Mutations in a minibinder directed at a TetR-family regulator

The starting design is a 64-residue helical minibinder that lies against its target, a TetR-family transcriptional regulator from Burkholderiales, mainly through its second and third helices. Every structure and outcome described here comes from computation, and no affinity has been measured.

Target sequence: MKEALPIKATRRRPAQSRALVTAEAIQQAFVQLLVEHGYDKVSIRQVTTAAGVGIGSFYEYFASKEALAAVCVHLRIKRIAAEMSECIPATRAEALPARVDALLNAQIRAPLAEPEQWSTLFLLERRVSGIDAYRKLYAEFVQLWAGMLASASDWPADAPTEDAAFAVHAMIYGLVSQALMTRTAPHDTAALRRLLHTAVHGYLSVMAPRAYRLYRFGS

Starting binder sequence: MTREELEERAEKALSRLSKRNDPGYTEMVAFQIRLLFETAYNGDGDKDEEIEKLIKFLERIEKQ

Along the binder's second helix, Tyr25, Met28 and Phe31 cover a largely nonpolar target surface that includes Ala19, Tyr61, Phe62 and Val71. Binder Gln32 hydrogen-bonds to the backbone of target Tyr61 and Ala63, and binder Glu38 to that of target Ile131 and Asp132. From the third helix, Phe57 and Arg60 meet target Phe62 and Tyr59, respectively. Each variant is compared with the parent sequence, the best design up to that point, and all mutations are in the binder.

The combination of Asp22Asn, Gln32Asn, Arg60Ile and Gln64Tyr is a large predicted loss for binding. All four original residues hydrogen-bond to the target, and the variant cannot be placed reliably. Asparagine keeps the amide of Gln32 but may be too short to reach the target backbone, although the other mutations could also contribute.

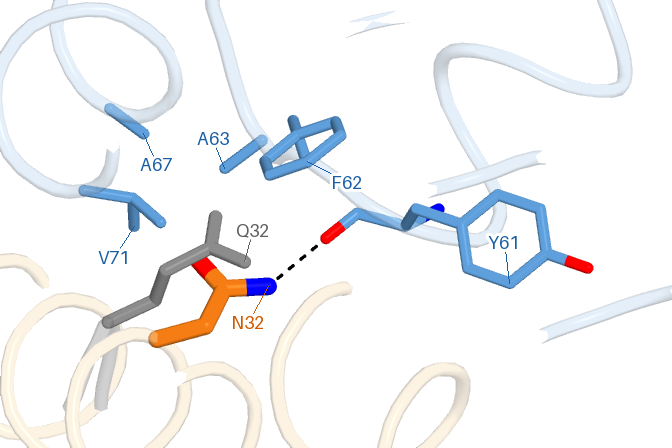
Gln32Asn near target Tyr61, Phe62 and Ala63, with the old side chain in gray, the new one in orange and target residues in blue. These views use one predicted model apiece and draw its polar contacts as dashes; some don't hold up in repeat predictions, and the text doesn't count them.

The Phe31Met and Glu38Arg variant looks, in the model, like a worse binder than the parent sequence. Met31 retains target Val71 and His74 but loses Ala70. Arg38 removes a like-charge pairing with target Asp132, yet trades the bonds to the Ile131 and Asp132 backbone for a bond to that of Val128. Charge complementarity evidently does not ensure a gain.

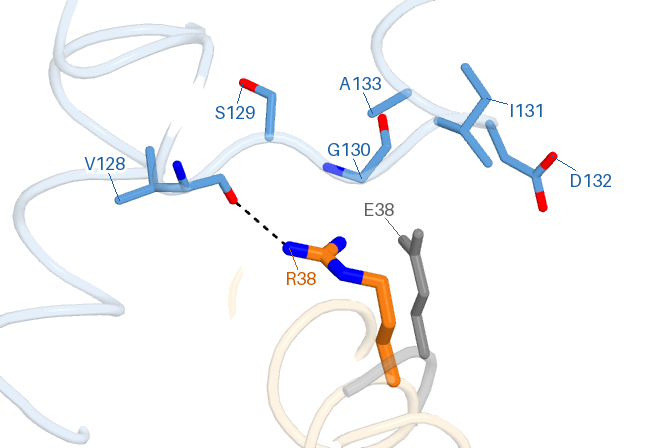
Glu38Arg beside target residues Val128 to Ala133.

Gln32Ala with Glu38Asp probably impairs binding severely. No dependable pose emerges. Alanine cannot form the side-chain hydrogen bonds of Gln32, while aspartate keeps the charge of Glu38 with less reach, and this variant alone cannot separate the two effects.

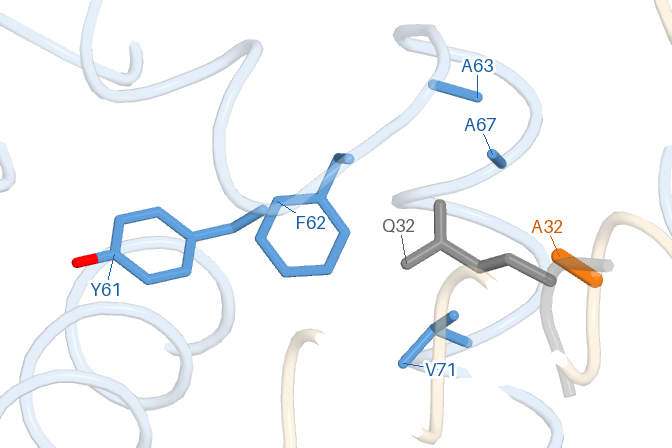
Gln32Ala near target Tyr61, Phe62 and Ala63, with the variant superimposed on the parent's pose.

Glu38Val is expected to weaken binding. Valine makes no persistent contact with the target, whereas glutamate lies against target Gly130 and Asp132 and bonds to the backbone there. Exposed backbone at the end of a loop plausibly favors a polar partner over a branched hydrocarbon.

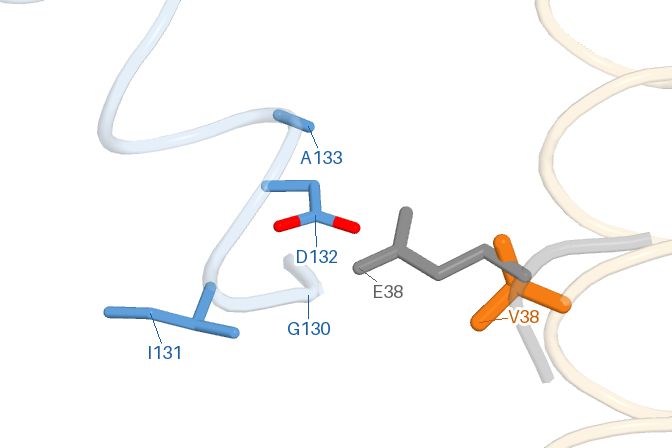
Glu38Val beside target Gly130, Ile131, Asp132 and Ala133.

Together, Gly24Leu, Tyr25Pro, Gln32Glu and Leu35Gly are a major computed loss for binding. The model finds no convincing arrangement of the complex. Proline and glycine both tend to destabilize helices, and glutamate lacks the hydrogen-bond donor of Gln32, so several explanations are possible.

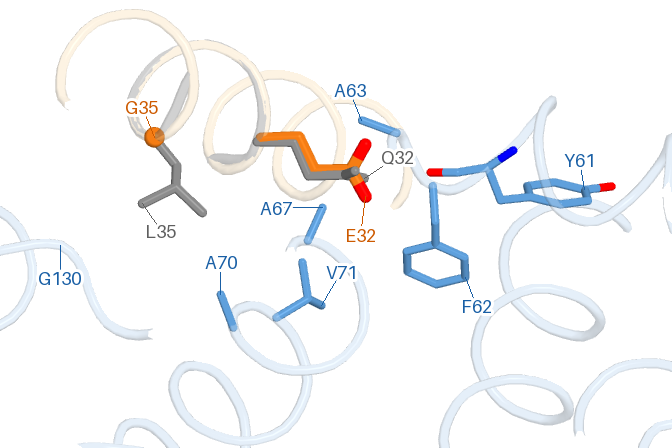
Gln32Glu and Leu35Gly near target Tyr61, Ala63, Ala70 and Val71, with the variant superimposed on the parent's pose.

The Tyr25Phe and Glu38Ser variant is predicted to bind neither better nor worse than the parent sequence, which is retained. Phe25 keeps target Ala19 and Tyr61 and adds Leu20, suggesting that the hydroxyl is dispensable. Ser38 only grazes target Asp132. Either a small polar residue is tolerated there despite the lost backbone bonds, or the extra packing at position 25 compensates.

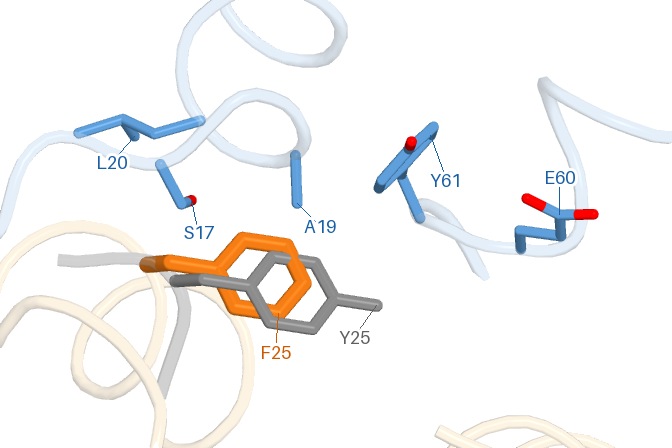
Tyr25Phe among target Ala19, Leu20 and Tyr61.

Phe31Leu with Gln32Gly probably does great harm to binding. Leu31 still meets target Val71 and His74, exchanging Ala70 for Leu75, but Gly32 gives up the backbone bonds and nearly all the packing of glutamine. The binder shifts, and its Met28 loses target Val71. This is consistent with Gln32 fixing the position of the helix.

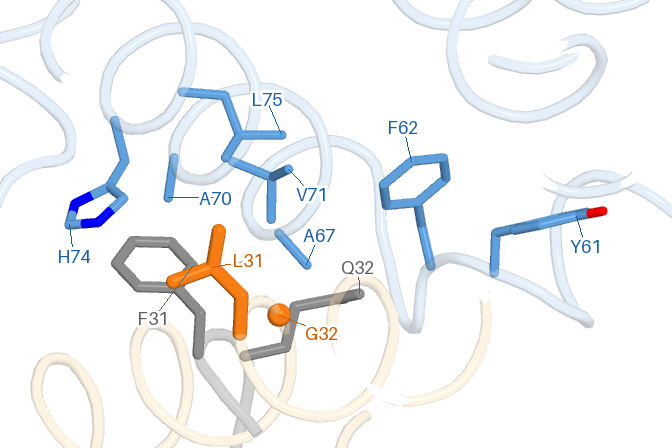
Phe31Leu and Gln32Gly near target Tyr61, Phe62, Val71 and His74.

Gln32Tyr is expected to weaken binding sharply. With this mutation alone, the binder no longer has a well-defined pose. Glutamine fits among target Phe62, Ala67 and Val71 while bonding to the Tyr61 and Ala63 backbone, and a bulky ring presumably cannot do both. Its replacement may therefore account for much of the damage in the earlier variants that alter it.

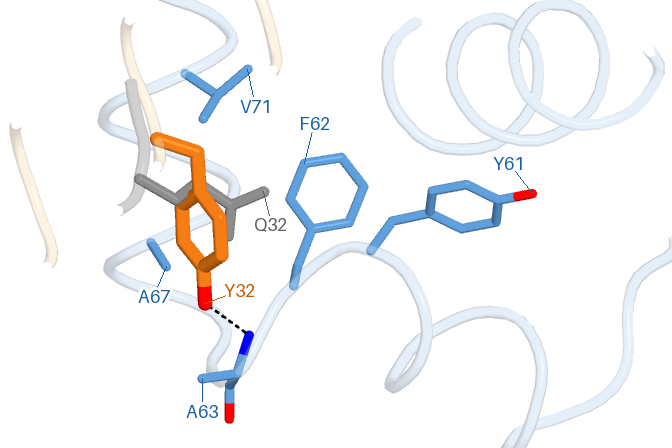
Gln32Tyr among target Tyr61, Phe62, Ala63, Ala67 and Val71.

The set Asp22Asn, Leu35Glu, Glu38Thr and Phe57Tyr is a predicted loss for binding. Tyr57 gains a hydrogen bond to the target Tyr61 backbone but stops packing against Phe62. Asn22 exchanges a bond to target Ser17 for contact with Leu20, Glu35 remains peripheral, and Thr38 has no lasting partner. The lost interactions appear to outweigh the new ones.

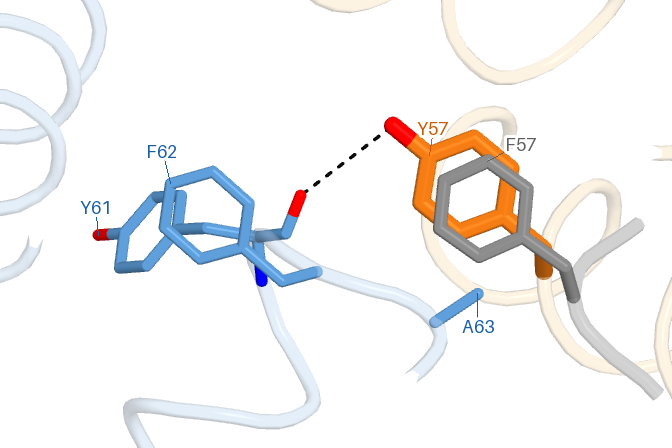
Phe57Tyr beside target Tyr61, Phe62 and Ala63.

The variant carrying Asp22Pro, Tyr25Ile, Met28Ile and Phe57His looks like a far worse binder than the parent sequence in the calculation. Its placement is too uncertain to assign contacts. Proline removes the side chain that bonds to target Ser17, and histidine brings polarity to target Phe62 and Ala63, but no individual mutation can be blamed.

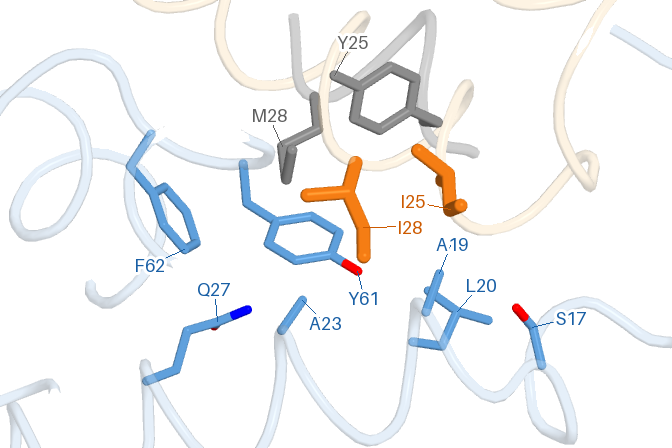
Met28Ile and Tyr25Ile near target Ala19, Leu20, Ala23, Tyr61 and Phe62.

Phe31Ile probably makes little difference to binding, and it is not carried forward. Isoleucine preserves the contacts with target Ala70, Val71 and His74 and adds Leu75, while binder Glu38 and Gln64 each lose a backbone bond. Position 31 thus appears to accept nonpolar bulk without an aromatic ring.

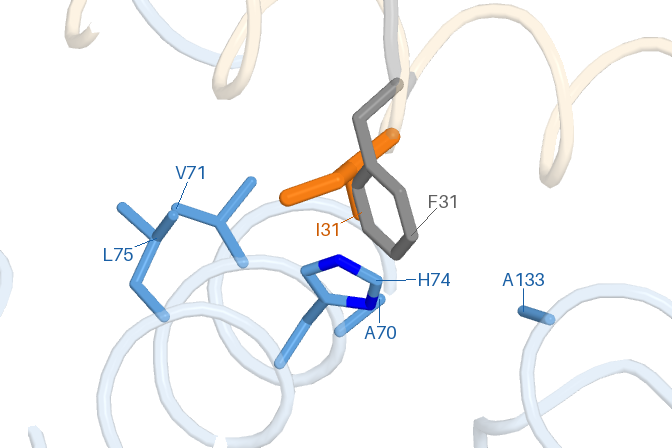
Phe31Ile against target Ala70, Val71, His74 and Leu75.

Gly24Ala, Phe31Ser, Leu35Val and Arg60Glu are together expected to weaken binding greatly. No reliable complex is obtained. Serine is too small to cover the target patch around Val71, and glutamate reverses the charge of the residue that bonds to the target Tyr59 backbone. Either could contribute.

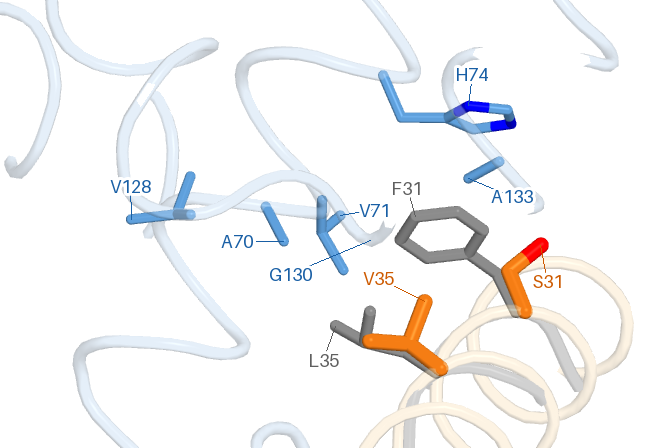
Phe31Ser and Leu35Val near target Ala70, Val71, His74 and Val128, with the variant superimposed on the parent's pose.

Gly24Leu with Glu38Leu is a large modelled loss for binding. Leu24, like glycine, only brushes target Leu20, and Leu38 abandons the contacts around target Asp132. This agrees with the valine result at position 38, although the contacts do not explain why the loss is larger here.

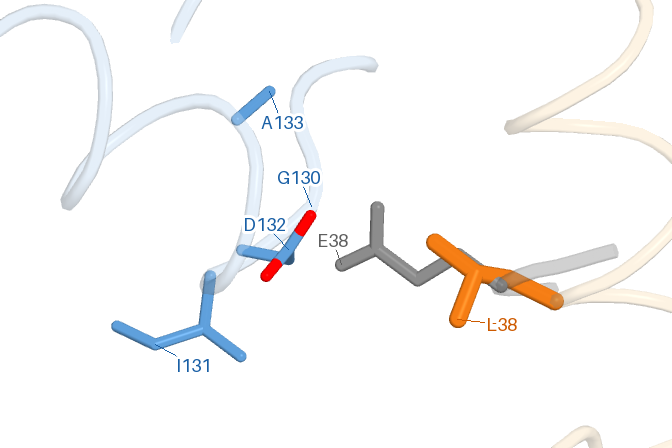
Glu38Leu beside target Gly130, Ile131, Asp132 and Ala133.

The Met28Ile variant looks like a better binder than the parent sequence in the prediction, and it becomes the new parent. Isoleucine keeps target Phe62 and Val71, releases Ala23 and Tyr61, and reaches Leu75, while binder Asp22 gains contact with target Leu20. The branched, less flexible side chain may fit this nonpolar patch better. Its earlier appearance in a much poorer variant shows how a combination can conceal a useful mutation.

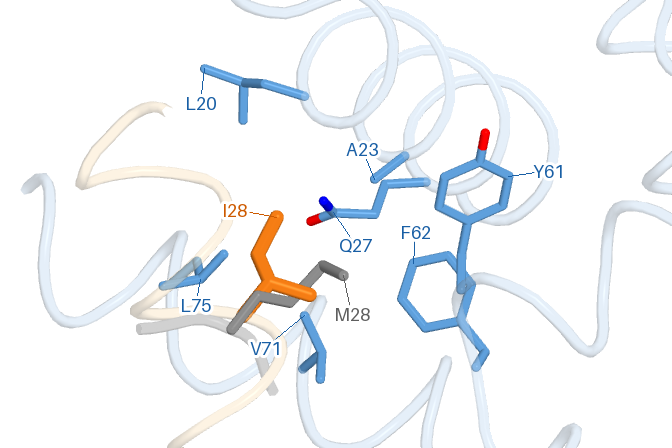
Met28Ile near target Ala23, Tyr61, Phe62, Val71 and Leu75.

Combining Gly24Arg, Phe31Met, Leu36Ala and Glu38Ile probably impairs binding heavily. Arg24 meets target Leu20, and Met31 extends to target Leu75 and Lys78 while losing Ala70. Ala36 no longer holds target Ala63, and Ile38 replaces its predecessor's backbone bonds with packing on target Ala133. The binder also moves, so the added contacts may reflect a poorer overall fit.

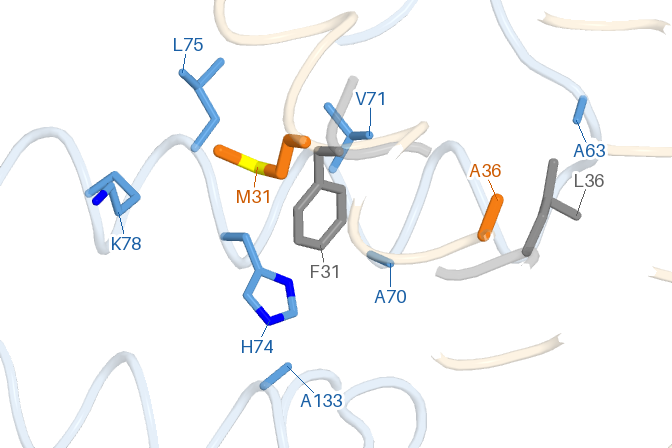
Phe31Met and Leu36Ala near target Ala63, Val71, His74, Leu75 and Lys78.

Asn21Gln, Tyr25Ile, Leu35Tyr and Thr39Lys are jointly expected to improve binding, and all four enter the parent sequence. Gln21 remains marginal, and Ile25 keeps target Ala19, Leu20 and Tyr61 while losing Ala23. Where leucine made only glancing contact, Tyr35 lies against target Glu66, Ala67 and Ala70 and hydrogen-bonds to Glu66. Lys39 forms a salt bridge with the same glutamate, which threonine did not engage. Pairing this acidic residue with hydrogen-bond donors is a plausible source of the gain, though no mutation is tested alone.

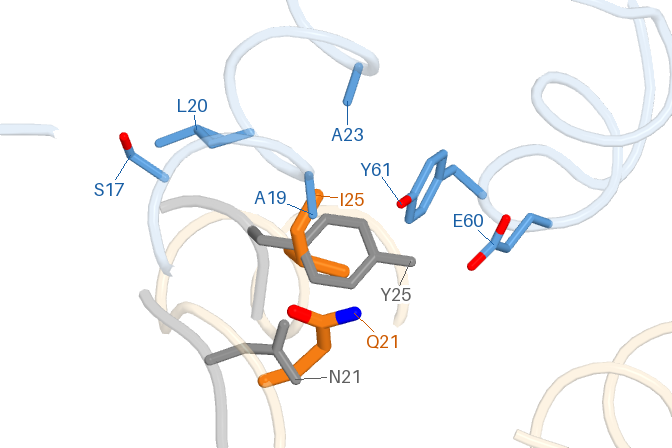
Tyr25Ile and Asn21Gln near target Ser17, Ala19, Leu20 and Tyr61.

Glu50Tyr with Lys53Ile is a predicted gain for binding, and both are carried forward. Neither original residue on the third helix has a stable target contact. Tyr50 now packs against and hydrogen-bonds to target Glu66, replacing a charge that could repel it, and Ile53 covers target Ala63. Binder Tyr35 leaves target Ala67 and reaches Val128 and Ser129, bonding to the Val128 backbone. The Lys39 salt bridge disappears, so it seems inessential once the third helix engages Glu66.

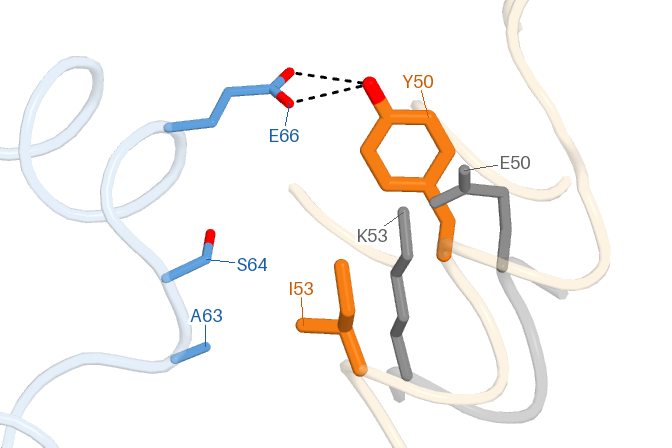
Glu50Tyr and Lys53Ile beside target Ala63, Ser64 and Glu66.

The Ile25Phe and Glu38Asp variant is computed to bind about as well as the parent sequence, which stays unchanged. Phe25 adds target Ala23, and Asp38 preserves the backbone bonds to target Ile131 and Asp132. The Lys39 salt bridge returns, while binder Asp22 loses target Ser17. That aspartate is tolerated here points to Gln32Ala as the likelier cause of the loss when those two were paired.

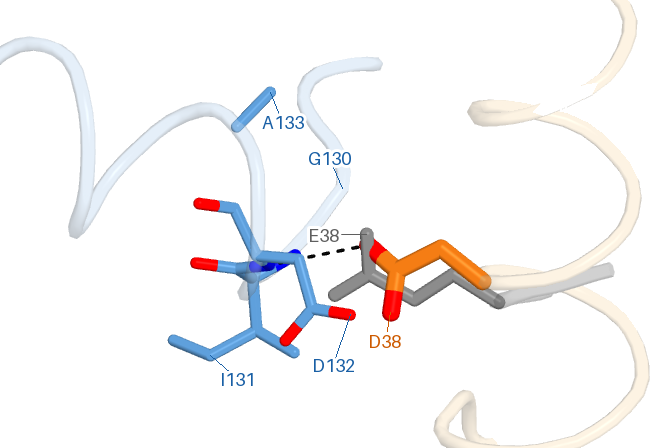
Glu38Asp beside target Gly130, Ile131, Asp132 and Ala133.

The best design overall carries Asn21Gln, Tyr25Ile, Met28Ile, Leu35Tyr, Thr39Lys, Glu50Tyr and Lys53Ile. Its interface is modelled with confidence, and it is predicted to bind far better than the starting design.

Final binder sequence: MTREELEERAEKALSRLSKRQDPGITEIVAFQIRYLFEKAYNGDGDKDEYIEILIKFLERIEKQ

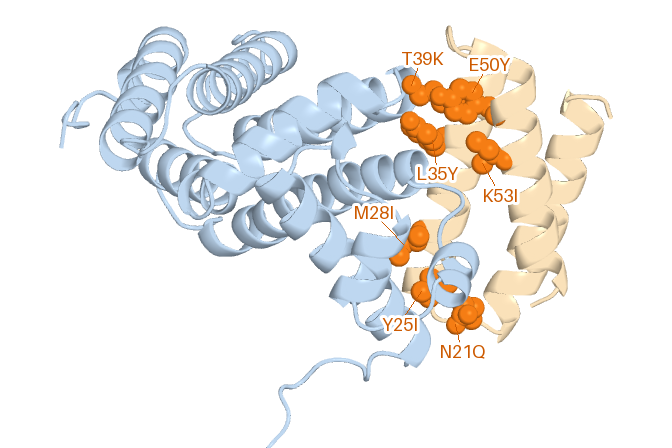
The final complex, with the target in pale blue, the binder in pale orange and side chains that differ from the start as orange spheres.

For this target, the predictions favor glutamine at binder position 32, bonded to the backbone of target Tyr61 and Ala63 and flanked by nonpolar side chains. Isoleucine is preferred to methionine at 28, and either isoleucine or phenylalanine serves at 25 and 31. Tyrosines at 35 and 50 that bond to target Glu66, and isoleucine at 53 over target Ala63, belong to the favored combinations. Binder Asp22, Phe57, Arg60 and Gln64 complete the interface, although none is tested alone.

At binder position 38, the predictions favor glutamate or aspartate reaching the backbone of target Ile131 and Asp132, despite the nearby negative charge, and serine may be tolerated. They argue against nonpolar residues there, and variants with arginine or threonine also fare worse. Proline or glycine introduced into the second helix appears only in much poorer variants, and the most consistent warning is against replacing Gln32.